The nanobody in this series covered one face of the ubiquitin-like domain of Ubiquitin-like protein 4A from Pongo abelii. That surface comprised a helix, a neighbouring strand and nearby loops, with acidic and polar side chains lying among leucines. All structures and outcomes described here were computed, and statements about binding reflect the predicted quality of the interface, with no experiment behind them.

Target sequence: MQLTVKALQGRECSLQVPEDELVSTLKQLVSEKLNVPVRQQRLLFKGKALADGKRLSDYSIGPNSKLNLVVKPLEK

Starting nanobody: QVQLVESGGALVQPGGSLRLSCAASGFISSNVIMRWYRQAPGKEREWVAYIISRNNYILYEDSVKGRFTISRDDARNTVYLQMNSLKPEDTAVYYCAKEQIRHGSLSPASWGQGTQVTVSS

Folding the sequences together gives this model.
């Protein structure tokens, strides 16, 4: 299925993933496309933050869904 | 192109340990996801752990976290799964898989044939 991930400053990417893939895998694809380290990624769908160990289907993310990326600062 | 062969599965008592190996027949590129899956009889195949070759990012399924450790040895083109504190619920055929990351997508997985792990008294 195709997804769109949108970040600030007009940055976005289109991704192709299996429908029940892990959120962490989606973050790896985002890292490759947008050069954002996985540890700095906060992915949101309809205002919900996505957990790495959950599947996309656990959040009802389907084909052509649009997700938001918030880039977190490095912290200790 | 890359063939995967799992080994190390055995019969073991609860609380025991095993180390599984996934040997690749060729070079594993830097932009690859290596995963361990398992499938118990009558159940769906479930993911267990994975590692990204370029940055060694690691994730575990919640039920194995703290008990299993994924690692790799680049010199041997091998990925390992160290399994400690084994439980009867860990009984399954264990598979390794390789997927290539390509421009916002994944290639179809390459799978090994599996290795049987049985945890029983």
């Amino acid at each position: 299925m195709q997804l769109t991930v949108k970040a600030l400053q007009g940055r976005e990417c289109s991704l192709q993933v299996p429908e029940d893939e892990l959120v962490s895998t989606l973050k790896q694809l985002v890292s490759e496309k947008l050069n954002v380290p996985v540890r700095q990624q906060r992915l949101l769908f309809k205002g919900k933050a996505l957990a790495d160990g959950k599947r996309l289907s656990d959040y009802s993310i389907g084909p052509n869904s649009k997700l938001n990326l918030v880039v977190k600062p490095l912290e200790k | 192109q890359v063939q995967l062969v799992e080994s190390g599965g055995a019969l073991v008592q609860p609380g025991g340990s095993l180390r599984l190996s996934c040997a690749a027949s060729g070079f594993i590129s830097s932009n690859v996801i290596m995963r361990w899956y398992r499938q118990a009889p009558g159940k769906e195949r479930e993911w267990v752990a994975y590692i990204i070759s370029r940055n060694n990012y690691i994730l575990y399924e919640d039920s194995v976290k703290g008990r299993f450790t994924i690692s790799r040895d680049d010199a041997r083109n091998t990925v390992y799964l160290q399994m400690n504190s084994l439980k009867p619920e860990d009984t399954a055929v264990y598979y390794c898989a390789k997927e290539q990351i390509r421009h916002g997508s994944l290639s179809p997985a390459s799978w090994g044939q599996g290795t049987q792990v049985t945890v029983s008294s």

Residues are numbered sequentially along each chain, not by an antibody scheme. Each round made one substitution in the parent sequence, meaning the best design up to that point.

## Round 1: G104Q

Gly104 in the binder's CDR3, which used its backbone to hydrogen-bond with target Glu32 and the backbone of target Gln16, was changed to glutamine. Computed binding went down, and the substitution was dropped. The variant could not be placed reliably on the target, possibly because such close backbone contact left little room for a side chain.

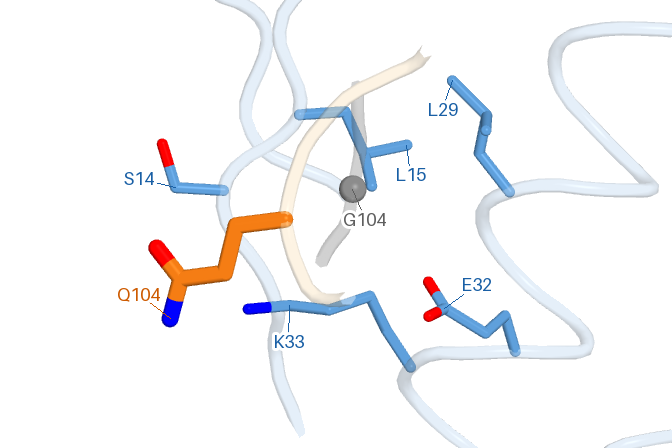
G104Q laid onto the parent's pose, with the old residue in gray, the new one in orange and target Ser14, Leu15, Leu29, Glu32 and Lys33 in blue. Throughout, dashed lines are the polar contacts of just the one model drawn; the description keeps to bonds found in a majority of the models.

## Round 2: R54Y

Tyrosine replaced Arg54 in CDR2, which only grazed Gln28, Ser31 and Glu32 on the target helix. The change was predicted to be deleterious, so arginine stayed. No dependable binding mode emerged. A flexible, positive side chain may have suited this polar, acidic patch better than a rigid ring.

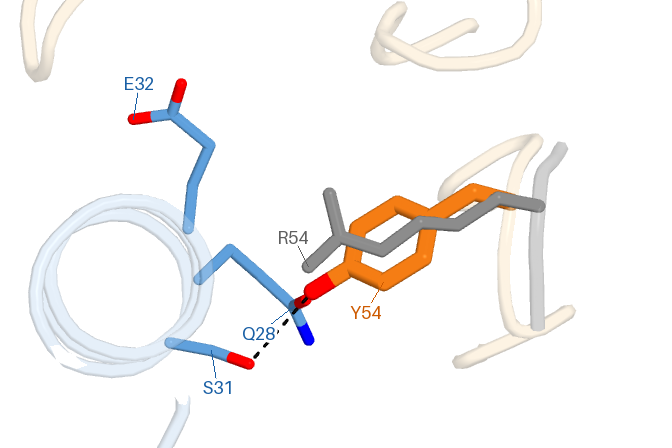
R54Y beside target Gln28, Ser31 and Glu32.

## Round 3: Y57Q

Tyr57 in CDR2, hydrogen-bonded to target Asp52, became glutamine. This was predicted to destabilize the complex and was not kept. The variant's placement was uncertain. Glutamine can also donate a hydrogen bond, but it probably lacked the reach and packing surface of tyrosine.

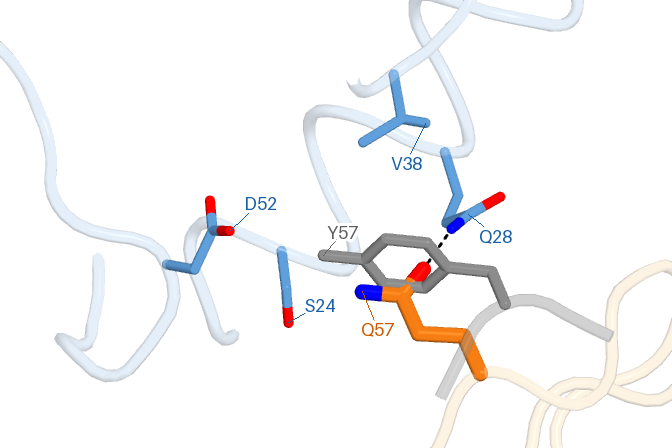
Y57Q with target Ser24, Gln28, Val38 and Asp52.

## Round 4: I33L

Ile33 in CDR1, in light contact with target Thr25, was exchanged for leucine. The substitution was predicted to be neutral, and the parent sequence was retained. Leucine brushed the same threonine, suggesting that this marginal contact accepted either branching pattern.

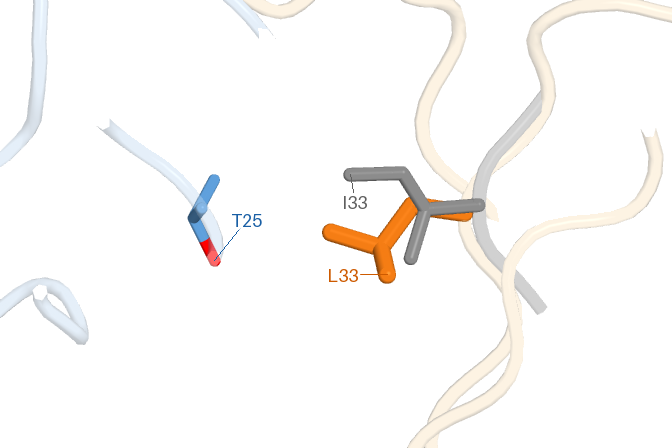
I33L next to target Thr25.

## Round 5: G104K

Lysine was tried in place of binder Gly104, whose backbone bonded to target Gln16 and Glu32. Computed binding fell, and glycine remained. As with glutamine, no trustworthy pose was found, even though a positive charge might have complemented target Glu32. Together the two variants suggested that the loop depended on glycine's small size or backbone freedom.

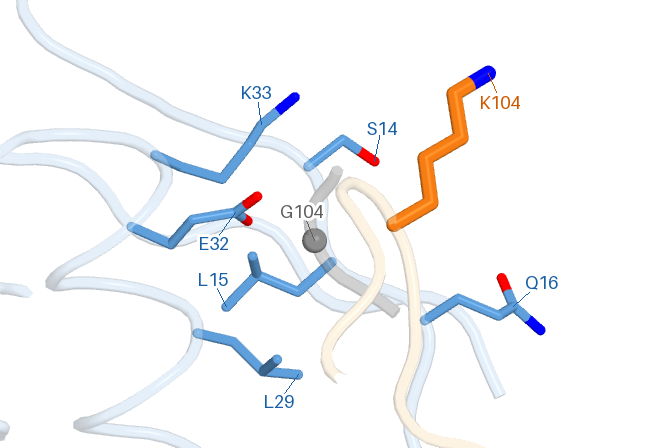
G104K laid onto the parent's pose, among target Ser14, Leu15, Gln16, Leu29, Glu32 and Lys33.

## Round 6: N55Y

Asn55 in CDR2, which lay just within reach of target Gln28, was changed to tyrosine. The substitution was predicted to be deleterious and was discarded. The complex had no well-defined arrangement, perhaps because a large ring was hard to accommodate against the helix.

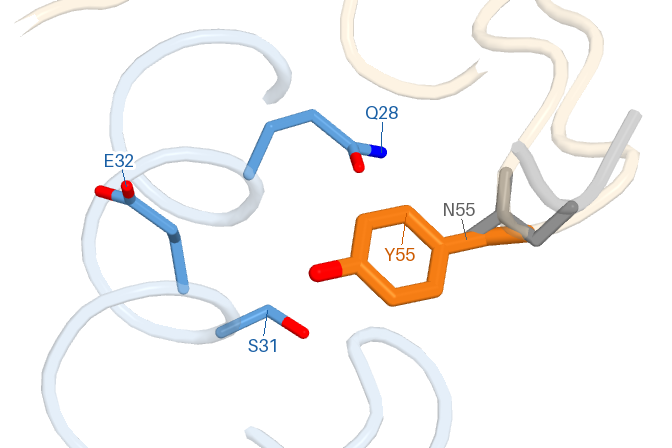
N55Y laid onto the parent's pose, near target Gln28, Ser31 and Glu32.

## Round 7: E99R

Glu99 in CDR3, whose negative charge sat close to that of target Glu21, became arginine. Computed binding went up, and E99R entered the parent sequence.

Arg99 made only glancing contact with target Pro18 and Glu21. Elsewhere, binder Arg35 gained a hydrogen bond to target Thr25, while binder Ile101 stopped packing against target Leu29. Since the new arginine formed no salt bridge in this model, relief of charge repulsion was the likeliest source of the gain.

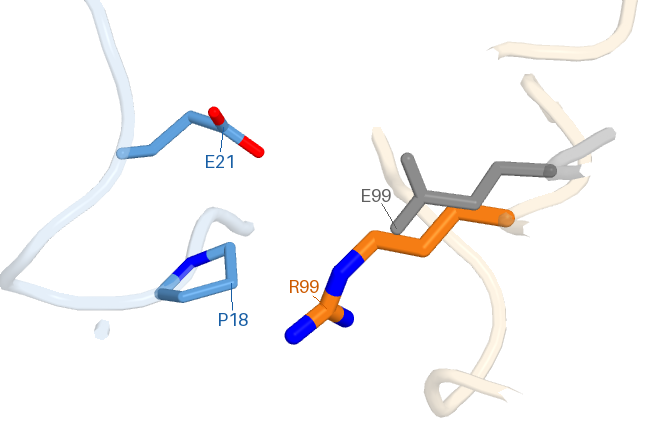
E99R with target Pro18 and Glu21.

## Round 8: L106V

Leu106 in CDR3, which rested against target Pro18, Glu21, Thr25 and Leu29, was shortened to valine. The change was predicted to stabilize the complex and was carried forward.

Val106 packed against target Val17, Pro18 and Leu29, and its backbone hydrogen-bonded to that of target Gln16. Binder Arg99 also gained packing with target Pro18 and a salt bridge to target Asp20. Valine's preference for an extended backbone may have helped the loop settle along the target strand in this particular parent.

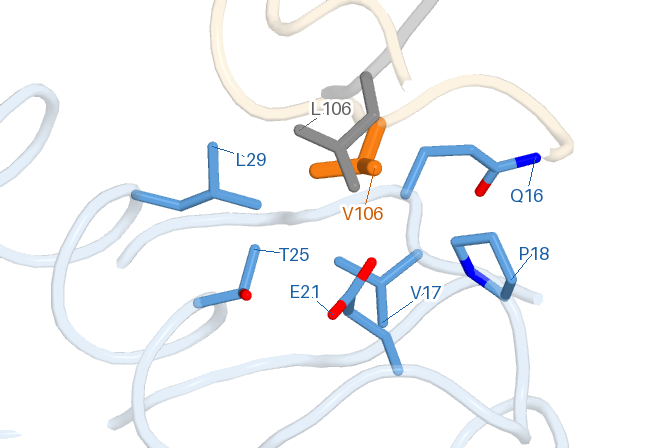
L106V amid target Gln16, Val17, Pro18, Glu21, Thr25 and Leu29.

## Round 9: R99Q

Glutamine replaced binder Arg99, which by now lay against target Pro18 and formed salt bridges with target Asp20 and Glu21. Computed binding went down, so arginine was kept. Gln99 merely skimmed target Glu21. This suggested that a positive side chain offered something beyond the removal of repulsion.

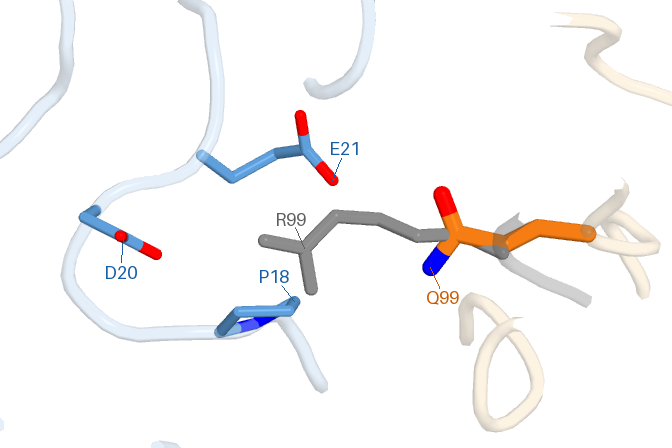
R99Q facing target Pro18, Asp20 and Glu21.

## Round 10: S107V

Ser107 in CDR3, which scarcely reached target Pro18, became valine. The substitution was predicted to be strongly deleterious and was rejected.

Val107 had no persistent contact with the target. Binder Val106 lost its packing with target Pro18, binder Tyr57 its packing with target Gln28, and binder Trp47 its hydrogen bond to the backbone of target Gly53. Such scattered losses suggested that the branched side chain altered the loop and shifted how the whole nanobody sat.

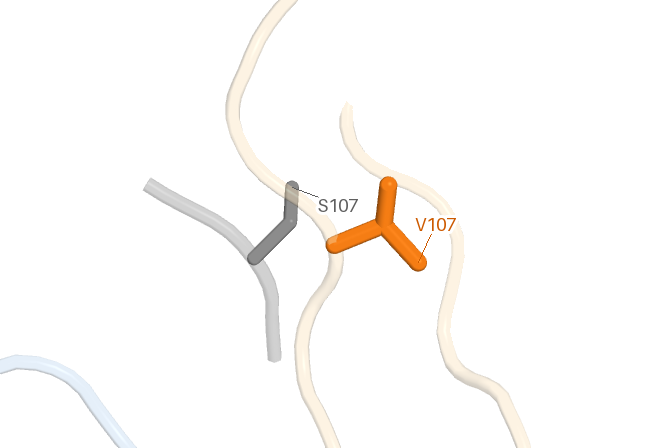
S107V, with no target residue close enough to be drawn.

## Round 11: V106W

Tryptophan took the place of binder Val106, which paired with the backbone of target Gln16 and nestled against target Val17, Pro18 and Leu29. Computed binding dropped sharply, and valine stayed. The variant found no convincing position on the target, most likely because the indole ring was too large for this hydrophobic patch.

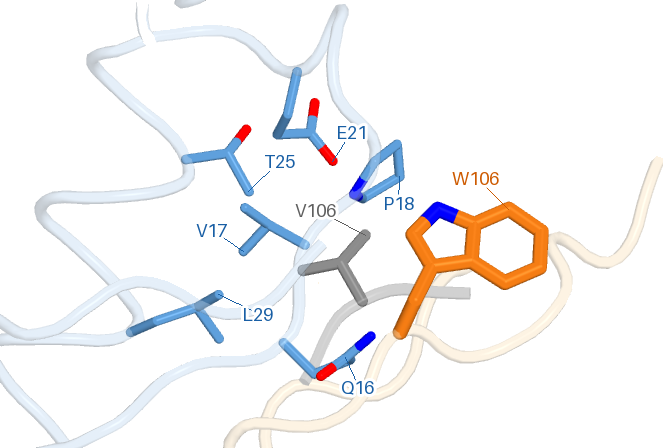
V106W with target Gln16, Val17, Pro18, Glu21, Thr25 and Leu29.

## Round 12: R99E

Binder Arg99, in contact with target Pro18 and salt-bridged to target Asp20 and Glu21, was returned to glutamate. The reversal was predicted to destabilize the complex and was not adopted. Glu99 again put a negative charge near target Glu21, supporting the view that this acidic loop favored a positive partner.

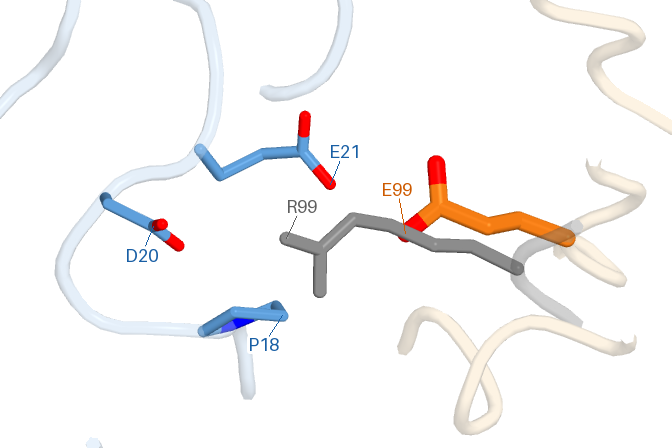
R99E opposite target Pro18, Asp20 and Glu21.

## Round 13: I101T

Ile101 in CDR3, now only loosely touching target Leu29 and Glu32, was changed to threonine. This was predicted to be deleterious, leaving the parent sequence unchanged.

Thr101 packed against target Leu29 and hydrogen-bonded to target Glu32, and binder Tyr57 and Leu59 gained contacts with target Asp52. Packing was lost between binder Tyr57 and target Gln28, and between binder Ser105 and target Gln16. These mixed changes did not explain the outcome, a reminder that a new hydrogen bond need not improve a design.

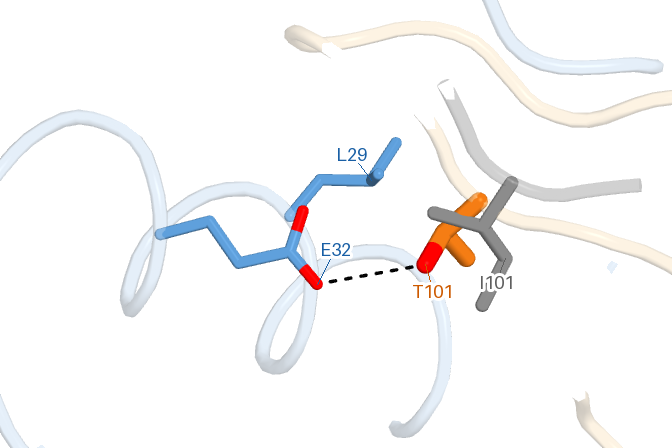
I101T beside target Leu29 and Glu32.

## Round 14: V32S

Serine replaced Val32 in CDR1, a residue with no lasting target contact. Computed binding rose markedly, and V32S joined the parent sequence.

Ser32 made no lasting contact either, but CDR2 engaged the helix differently. Binder Tyr50 exchanged its hydrogen bond to target Ser24 for bonds to the backbone and side chain of target Thr25, and binder Arg54 bonded to the backbone of target Gln28. Binder Arg35 lost its bond to target Thr25, and binder Tyr57 its packing with target Gln28. The effect was presumably indirect, with a smaller, polar residue in CDR1 letting the neighbouring loop sit more favorably.

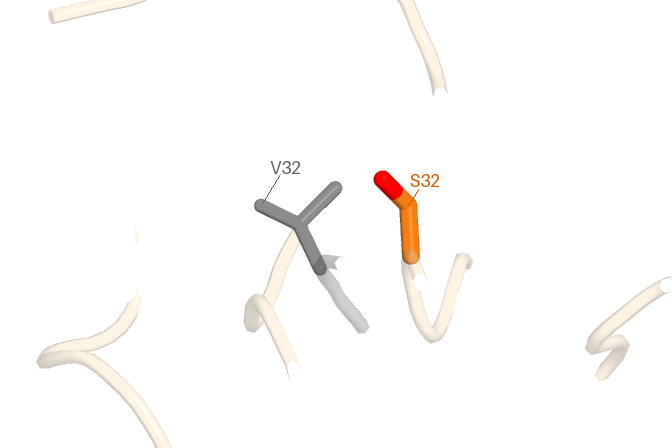
V32S, with no target residue near enough to appear.

## Round 15: L59S

Leu59 in CDR2, which leaned on target Asp52, became serine. The substitution was predicted to destabilize the complex severely, and leucine was retained.

Ser59 held no regular contact with the target. Binder Tyr50 lost its packing with target Ser24 and its bonds to target Thr25, returning to a hydrogen bond with target Ser24. A new hydrogen bond from binder Arg35 to target Thr25 and a salt bridge from binder Arg54 to target Glu32 did not compensate. Leucine's bulk probably braced this edge of the interface.

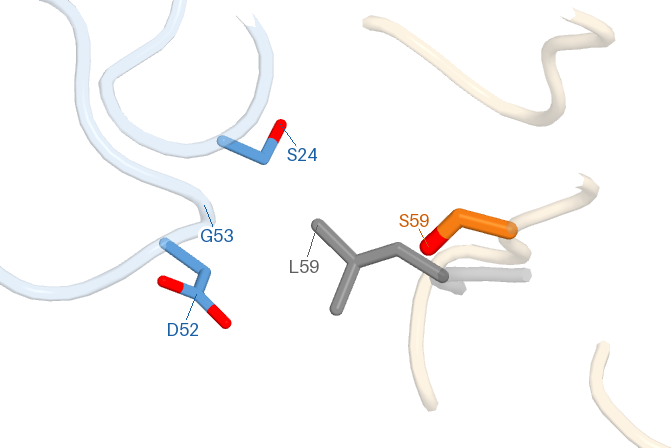
L59S near target Ser24, Asp52 and Gly53.

## Round 16: V106L

Binder Val106, which in this parent packed against target Pro18 and Leu29, was changed back to leucine. Computed binding was essentially unchanged, and the parent sequence kept valine.

Leu106 touched target Pro18, Glu21, Thr25 and Leu29, as it had earlier. Valine's advantage in round 8 therefore seemed to depend on context. Its backbone bond to target Gln16 was already absent from the parent carrying V32S, which may explain why the two residues now ranked alike.

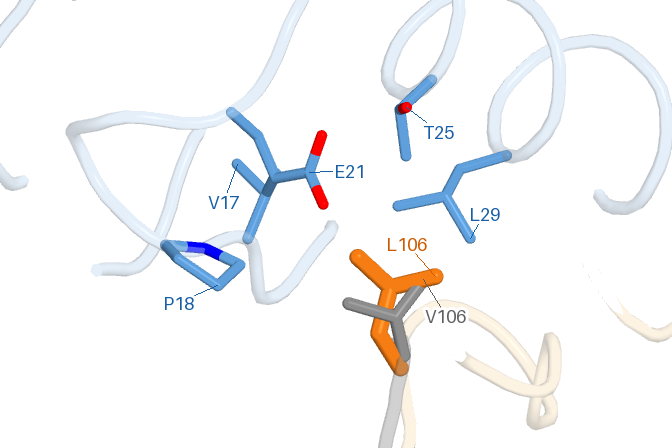
V106L among target Val17, Pro18, Glu21, Thr25 and Leu29.

## Round 17: R99N

Asparagine replaced binder Arg99, which here formed a salt bridge with target Glu21. The change was predicted to be deleterious and was set aside.

Asn99 had no stable contact with the target. Binder His103 and Val106 gained backbone hydrogen bonds to target Glu32 and Gln16, respectively, but binder Arg54 lost its bonds to target Gln28 and binder Tyr50 its packing with target Ser24. Like glutamine, asparagine apparently lacked the charge and length to engage the acidic loop.

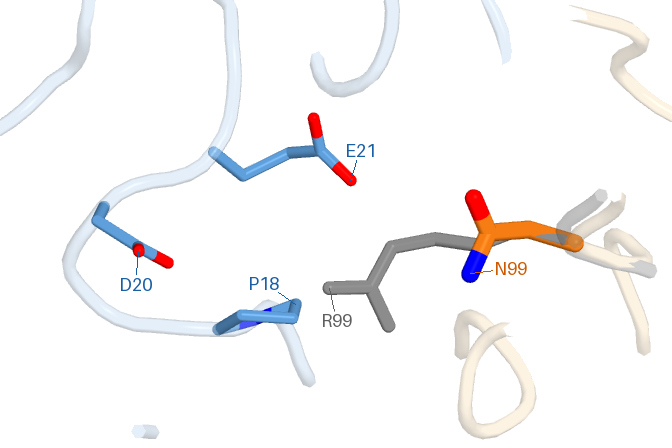
R99N with target Pro18, Asp20 and Glu21.

## The resulting design

The best design carried V32S, E99R and L106V. Its predicted binding was far better than that of the starting nanobody, and its interface was modelled with confidence.

Final nanobody: QVQLVESGGALVQPGGSLRLSCAASGFISSNSIMRWYRQAPGKEREWVAYIISRNNYILYEDSVKGRFTISRDDARNTVYLQMNSLKPEDTAVYYCAKRQIRHGSVSPASWGQGTQVTVSS

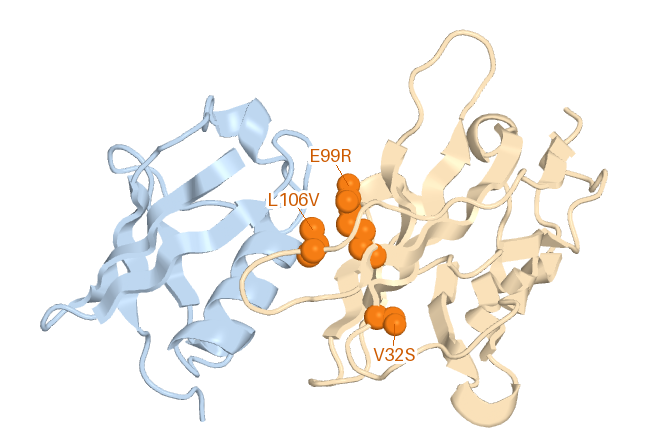
The whole final complex, with the target in pale blue, the binder in pale orange and the side chains that differ from the start as orange spheres.

## What the predictions favored

In CDR3, the predictions favored a long, positive side chain at position 99 opposite target Glu21, where arginine outranked glutamate, glutamine and asparagine. They favored glycine at 104, with its backbone bonded to target Gln16 and Glu32, and valine or leucine at 106 against target Pro18 and Leu29.

In CDR2, tyrosine at 57 and leucine at 59 were preferred against target Asp52, while the polar Arg54 and Asn55 bonded to target Gln28. Binder Arg35 paired with target Glu21, and binder Trp47 and Tyr50 covered target Leu22, although these three positions were never varied. Away from direct contact, serine at binder position 32 was much preferred to valine.

The binder changes that the predictions advised against were an acidic or neutral amide side chain at 99, a long side chain at 104, large rings at 54, 55 or 106, smaller polar replacements at 57, 59 or 101, and valine in place of serine at 107.